Q: The target is an acyl carrier protein from Cyclobacteriaceae: MNKVTVFRNIIVLFNSYGISLFGNRKRLDFCDQLRMDKIFVYGLIFELECLLRIRLEEDWESFQTPETLINCFMDKFEK

The starting binder is a nanobody: EVQLVESGGGLVQPGGSLRLSCAASGRTFPNQFTGWYRQAPGKGRELVAGIKPGSNSTGYADSVKGRFTISRDNAKNTLYLQMNSLRPEDTAVYYCAFFHHSKVVTSPSPYDYWGQGTLVTVSS

The predicted pose of the binder on its target:
Amino acid sequence: MNKVTVFRNIIVLFNSYGISLFGNRKRLDFCDQLRMDKIFVYGLIFELECLLRIRLEEDWESFQTPETLINCFMDKFEK
Amino acid sequence: EVQLVESGGGLVQPGGSLRLSCAASGRTFPNQFTGWYRQAPGKGRELVAGIKPGSNSTGYADSVKGRFTISRDNAKNTLYLQMNSLRPEDTAVYYCAFFHHSKVVTSPSPYDYWGQGTLVTVSS
Repeated sequence: MNKVTVFRNIIVLFNSYGISLFGNRKRLDFCDQLRMDKIFVYGLIFELECLLRIRLEEDWESFQTPETLINCFMDKFEK
Repeated sequence: EVQLVESGGGLVQPGGSLRLSCAASGRTFPNQFTGWYRQAPGKGRELVAGIKPGSNSTGYADSVKGRFTISRDNAKNTLYLQMNSLRPEDTAVYYCAFFHHSKVVTSPSPYDYWGQGTLVTVSS
């Protein structure tokens, strides 16, 4: 999957969880500020691992915001 | 290797019920995340219901709370979704997810498998 398709799919994925990556919500805490049940954070991480074929070694608690989660994945993605 | 087979979908009238099953074969990790996702035509995939890692605690999308119930039979490696009071907006292909994190970054992963899913159509 090329980088353009990857970024498009990540945007679509976060939108499906109610998180626009084009605004400041990507910097908000999943649970405290975005008011997400932790189950959806786990579901989101699972989908990202499937999409990118990347296994996170960190626990989901290591990622408090959409931005930190995406940055971790992008650091591991083929670059 | 893990293989996932979803079943139990079909055509049902509004207000009806269906019970979805997902049988997992091979190596699974019962204390990890598992759940049901759905994807309607022209829309993104969404998590509908899940079971949190390390507990029996469940969570649901707001759109299905009070109508859907997720459960798991660990002895059979089978995940269930009981869907009641179905509405046309529940029409989608439903996919199960089993977390199977047994190998770190070294092999083709069952993470590539969403399976073909099971179609649920709610229409009068």

How does it sit?

A: It lies against a largely helical surface. With each chain numbered sequentially, not by an antibody scheme, Phe33 in the binder's CDR1 loop covers target Ile39, Tyr42, Gly43 and Phe46. CDR2's Lys52 forms a salt bridge with target Asp37, and CDR3's His101 rests against target Arg55. In the framework, Leu47 and Ala61 meet target Phe40, while Tyr37 and Trp114 meet target Phe46 and Glu47. All structures and effects on binding here are computed, not measured.

Q: What happens with Gly50Tyr + Ile51Ser + Ser109Trp in the binder?

A: Predicted binding is weaker. Gly50 and Ile51 in CDR2 originally graze target Ile39, and Ser109 in CDR3 has no consistent partner. The new rings may be hard to accommodate, but the design has no reliable pose to show it.

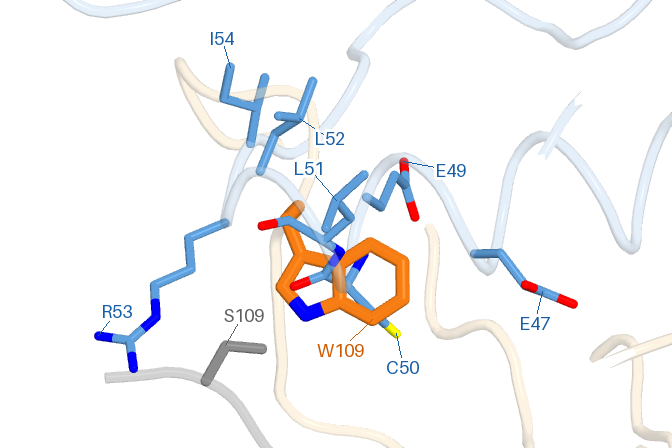
Ser109Trp is overlaid on the parent pose near target Glu49, Cys50 and Arg53, with the old side chain gray, the new orange and target residues blue. Each close-up shows one of several predicted models, with close polar atoms joined by dashes; the text goes by what most predictions agree on, which may be fewer bonds.

Q: And Gly59Phe + His101Lys + Lys103Asn + Tyr111Glu?

A: This is also computed to be unfavorable. Lysine would put a positive charge where His101 meets target Arg55, which could repel it. The other replaced residues have little or no target contact, but the new placement is too uncertain to settle the cause.

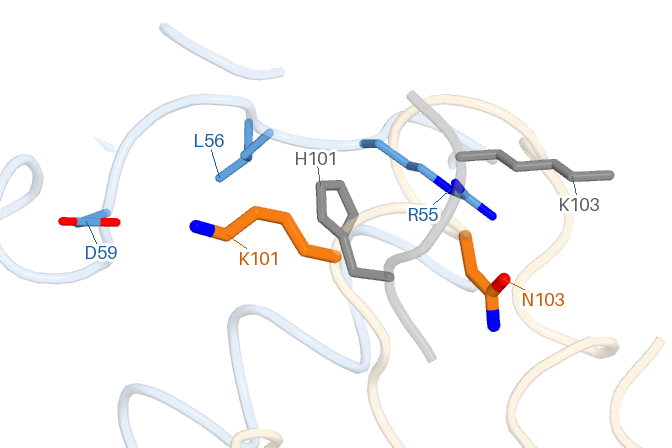
His101Lys and Lys103Asn are overlaid on the parent pose beside target Arg55, Leu56 and Asp59.

Q: How does Gly50Leu + Phe98Val + Ser102Gly + Pro110Ile fare?

A: It gives a large predicted loss. None of these binder positions has more than a glancing contact beforehand, and no dependable pose emerges afterward, so contacts leave the result unexplained.

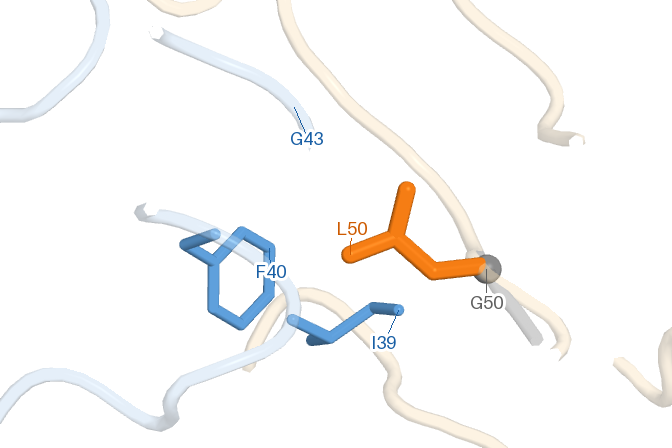
Gly50Leu is superimposed on the parent pose near target Ile39, Phe40 and Gly43.

Q: What about Ile51Trp + Ser109Tyr + Pro110Thr + Asp112Ser?

A: This design comes out ahead in the prediction and becomes the parent sequence. The binder shifts, and previously unengaged CDR3 positions reach the target. Thr110 lies against target Phe46, Glu49 and Cys50 and hydrogen-bonds to Glu49, while Tyr109 meets target Arg53. Trp51 and Ser112 make only light contact. Unlike proline, threonine can donate a hydrogen bond to a carboxylate, which plausibly helps, though no edit is isolated.

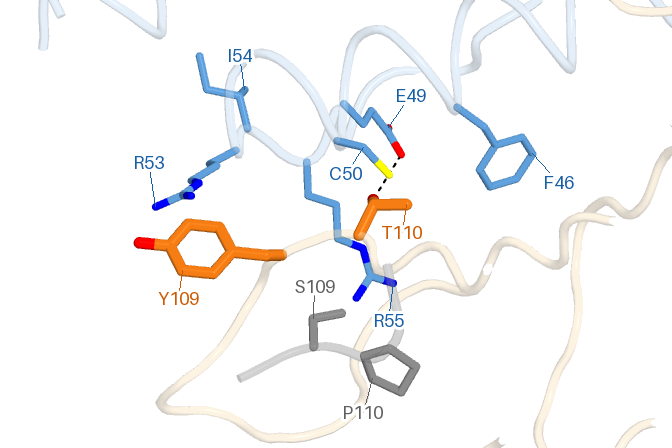
Pro110Thr and Ser109Tyr appear near target Phe46, Glu49, Cys50 and Arg53, with the old binder overlaid on the new pose.

Q: What does Phe99Leu + His101Arg + Ser102Tyr + Thr110Val do?

A: It is predicted to be very damaging. In the parent, Phe99 covers target Phe46, Glu47 and Cys50, His101 and Thr110 hydrogen-bond to target Glu49, and Ser102's backbone bonds to target Arg55. The pose moves and these interactions disappear. Val110, lacking threonine's hydroxyl, sits against target Arg53 instead.

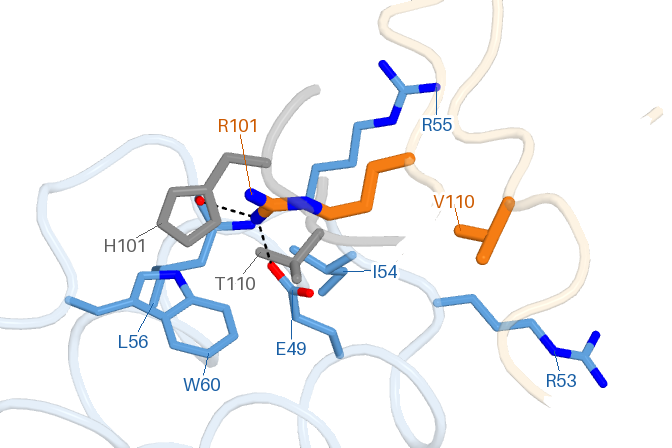
Thr110Val and His101Arg appear near target Glu49, Arg53 and Arg55, with the old binder overlaid on the new pose.

Q: And Lys52Leu + Thr58Arg + Tyr111Thr?

A: That is a predicted gain, and all three edits enter the parent sequence. Lys52, which by now rests on target Tyr42 without its original salt bridge, becomes a leucine touching both Ile39 and Tyr42. A nonpolar side chain may suit that hydrophobic patch better. Binder positions 58 and 111 stay peripheral, and Phe33 loses target Tyr42. The credit belongs to the combination.

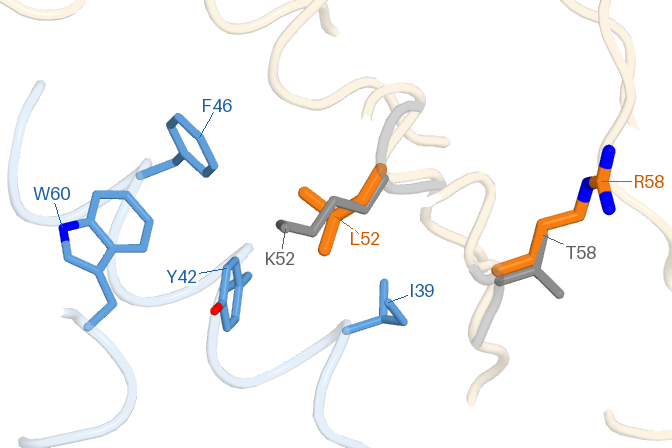
Lys52Leu and Thr58Arg are shown with target Ile39, Tyr42, Phe46 and Trp60.

Q: How about Arg58Thr + Phe99Leu + His101Arg + Thr110Ile?

A: Predicted binding is much weaker. The design cannot be placed with confidence, but it removes Phe99's ring and replaces both hydrogen-bond partners of target Glu49. Isoleucine keeps threonine's branching without its hydroxyl, so lost polar contact may contribute.

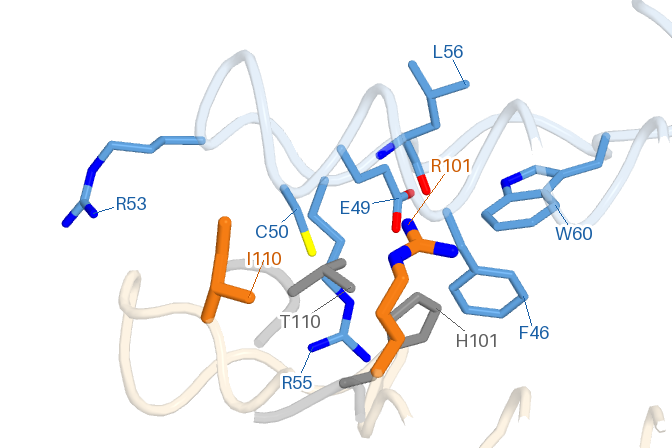
His101Arg and Thr110Ile are overlaid on the parent pose near target Phe46, Glu49 and Arg55.

Q: What comes of Phe33His + Ser102Val + Pro108Ile?

A: A large predicted loss. The parent's Phe33 lies over target Ile39, Gly43 and Phe46, a nonpolar surface where glycine leaves room for a ring. Smaller, more polar histidine may cover it poorly, although there is no trustworthy pose and the other edits could matter.

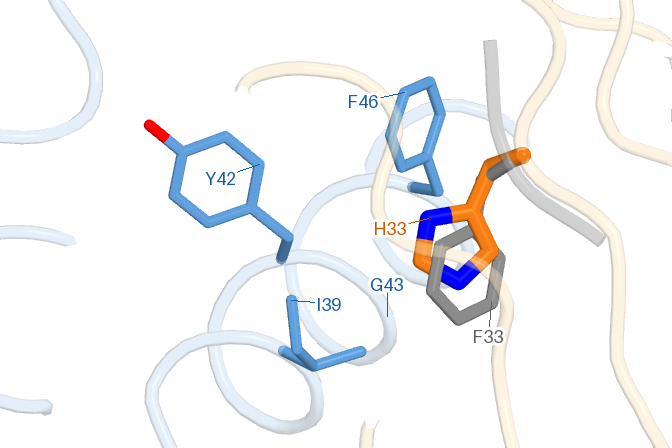
Phe33His is superimposed on the parent pose beside target Ile39, Tyr42, Gly43 and Phe46.

Q: And Phe33Met + Pro108Trp + Tyr109Asp?

A: It falls far behind in the prediction, again without a clear placement. Methionine is nonpolar but lacks Phe33's flat face, so shape may count as well as hydrophobicity. The accompanying edits replace residues that only skim target Arg55 and Arg53, yet could disturb CDR3.

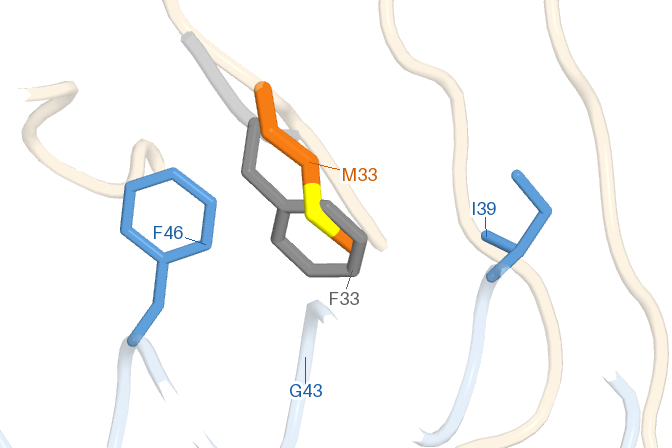
Phe33Met is overlaid on the parent pose against target Ile39, Gly43 and Phe46.

Q: What about Arg58Tyr + Ser102Val + Thr110Lys?

A: This is computed to be strongly unfavorable. Compact Thr110 fits against target Glu49 and Cys50 in the parent. Lysine complements the glutamate's charge but may be too long for that spot; with the pose unresolved, this remains a guess.

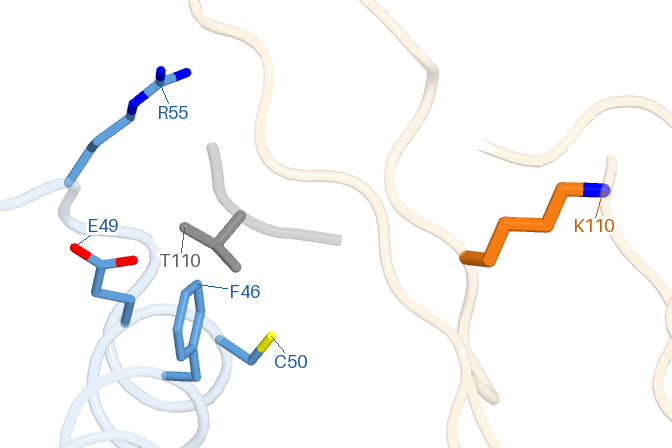
Thr110Lys is superimposed on the parent pose near target Phe46, Glu49, Cys50 and Arg55.

Q: How does His101Arg + Tyr109Trp + Thr111Asn compare?

A: Predicted binding drops sharply. His101 touches target Phe46, Arg55 and Trp60 while hydrogen-bonding to Glu49. Arg101 makes a salt bridge with that glutamate and bonds to target Leu56's backbone, but brings its positive charge near Arg55. Both it and binder Gln32 lose target Phe46. These costs may outweigh the new contacts, including those of Trp109 with target Arg53 and Arg55.

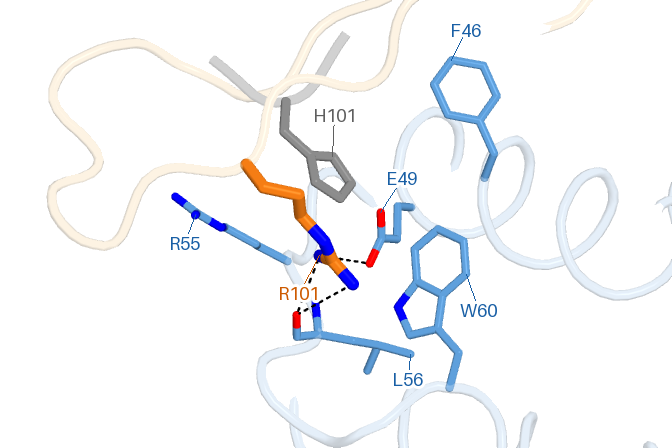
His101Arg is shown among target Phe46, Glu49, Arg55, Leu56 and Trp60.

Q: And Gln32Ile + Ser57Ile + Pro108Tyr + Tyr109Glu?

A: The design comes out behind in the prediction. Ile32 and Ile57 retain contact with target Phe46 and Ile39 respectively, and Tyr108 settles against target Arg55. His101 gains a hydrogen bond to that arginine but loses Phe46 and its bond to target Glu49, and Ser102's backbone bond disappears. These indirect changes may explain the loss.

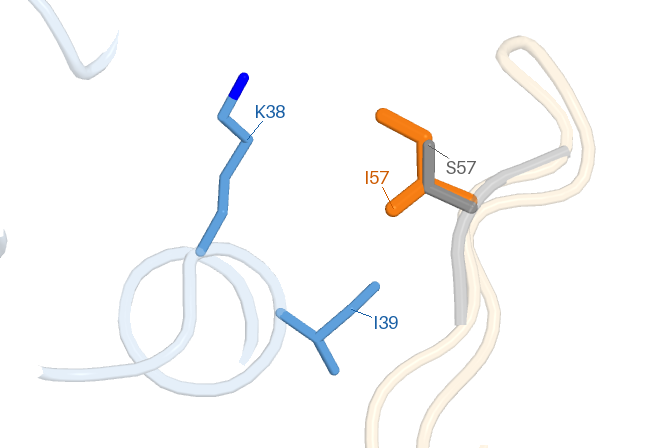
Ser57Ile is shown beside target Lys38 and Ile39.

Q: What happens with Gln32Leu + Trp51Ile + Arg58Tyr?

A: It is predicted to be highly damaging. Leu32 gives up Gln32's contact with target Phe46, and binder Ser57 leaves target Ile39. New contacts from binder Tyr37 and Pro53 apparently do not compensate. Position 51 only brushes Ile39 with either side chain, so any role it has may be indirect.

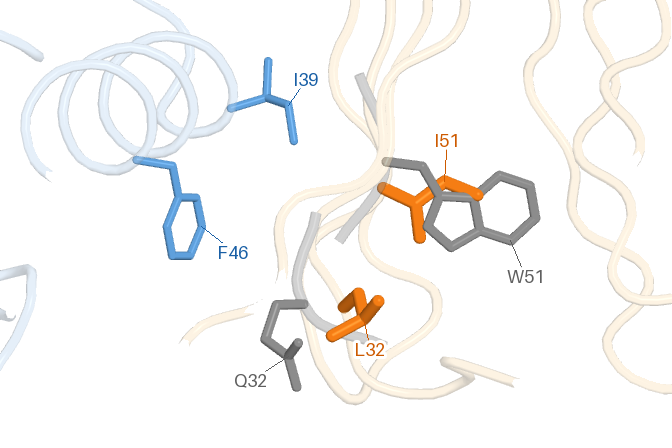
Gln32Leu and Trp51Ile appear with target Ile39 and Phe46.

Q: What about His101Arg + Ser102Tyr + Lys103Tyr + Thr110Ser?

A: The predicted loss is large. Ser110 keeps the hydrogen bond to target Glu49 but loses Cys50, perhaps for want of threonine's methyl group. Arg101 again pairs with Glu49 close to the like charge of target Arg55. Tyr103 gains contact with that arginine, while Tyr102 loses the backbone bond to it.

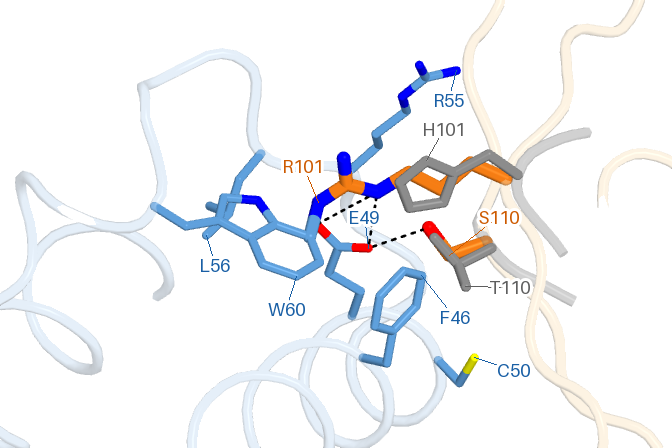
His101Arg and Thr110Ser are shown with target Glu49, Cys50 and Arg55.

Q: And Leu52Lys + Arg58Thr + Phe99Leu + His101Arg?

A: This is computed to be very unfavorable. Restoring Lys52 and Thr58 changes little in their contacts. Leu99 keeps target Phe46 but no longer reaches Glu47 or Cys50, and binder Gln32 loses Phe46. Arg101 has its salt bridge, still near target Arg55. Thinner packing and repulsion are both plausible causes.

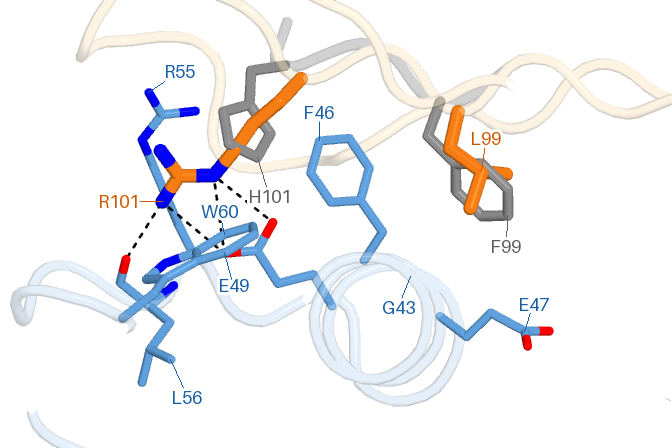
His101Arg and Phe99Leu appear with target Phe46, Glu47, Glu49 and Arg55.

Q: How does Gln32Leu + Leu52Trp + Pro108Gln + Thr110Tyr fare?

A: Its predicted binding is far weaker. Bulky rings replace Leu52, next to target Ile39 and Tyr42, and Thr110, next to target Glu49 and Cys50. Crowding is possible, but no convincing pose is available to confirm it.

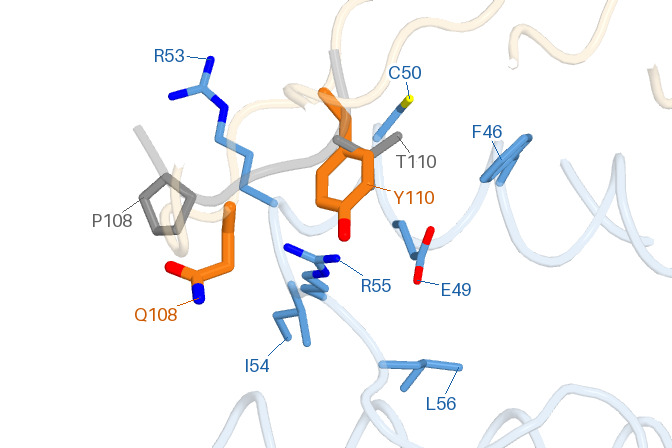
Thr110Tyr and Pro108Gln are shown near target Glu49, Cys50, Arg53 and Arg55.

Q: What does Phe99Trp + Tyr109Glu + Thr110Gly + Ser112Arg do?

A: It comes out far behind in the prediction. The binder shifts, with Trp99 touching target Phe46 and Trp60 but leaving Glu47 and Cys50. The other three edited positions disengage, removing position 110's bond to target Glu49. Binder Gln32 and Phe33 also lose Phe46, and gains elsewhere seem insufficient.

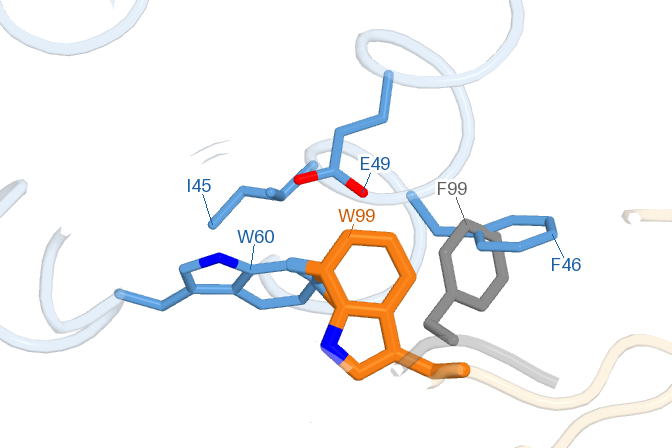
Phe99Trp appears near target Phe46, Glu49 and Trp60, with the old binder overlaid on the new pose.

Q: Which design is best overall?

A: The one carrying Ile51Trp + Lys52Leu + Thr58Arg + Ser109Tyr + Pro110Thr + Tyr111Thr + Asp112Ser. Its predicted binding is much stronger than the starting design's, with moderate confidence in the interface. Its sequence is: EVQLVESGGGLVQPGGSLRLSCAASGRTFPNQFTGWYRQAPGKGRELVAGWLPGSNSRGYADSVKGRFTISRDNAKNTLYLQMNSLRPEDTAVYYCAFFHHSKVVTSPYTTSYWGQGTLVTVSS

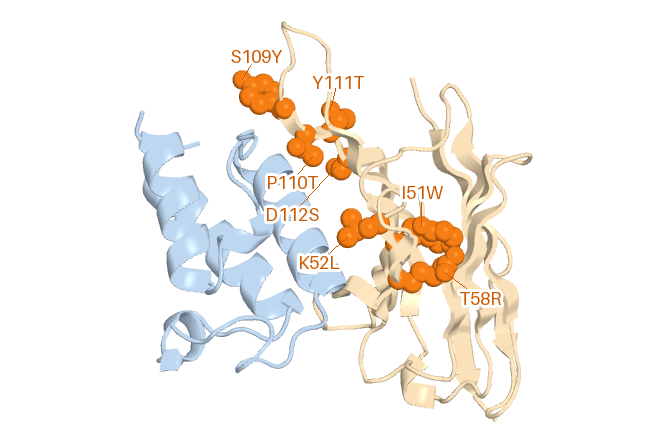
The whole complex shows the target in pale blue and the binder in pale orange, with side chains that differ from the start as orange spheres.

Q: What does this target want from a binder?

A: The predictions favor nonpolar cover of its helical face: binder Phe33 over target Ile39, Gly43 and Phe46, Leu52 against target Ile39 and Tyr42, and Phe99 across target Phe46, Glu47 and Cys50. Binder Gln32 and Ser57 extend this patch, while framework Leu47 and Ala61 cover target Phe40.

Alongside it, they favor compact hydrogen-bonding side chains, with His101 and Thr110 both engaging target Glu49, supported by Ser102's backbone bond to target Arg55.

They disfavor designs with arginine or lysine at binder position 101, near Arg55, even when a salt bridge forms, and designs replacing Phe33, Phe99 or Thr110. Because every edit comes in a group, these preferences are inferences from recurring patterns.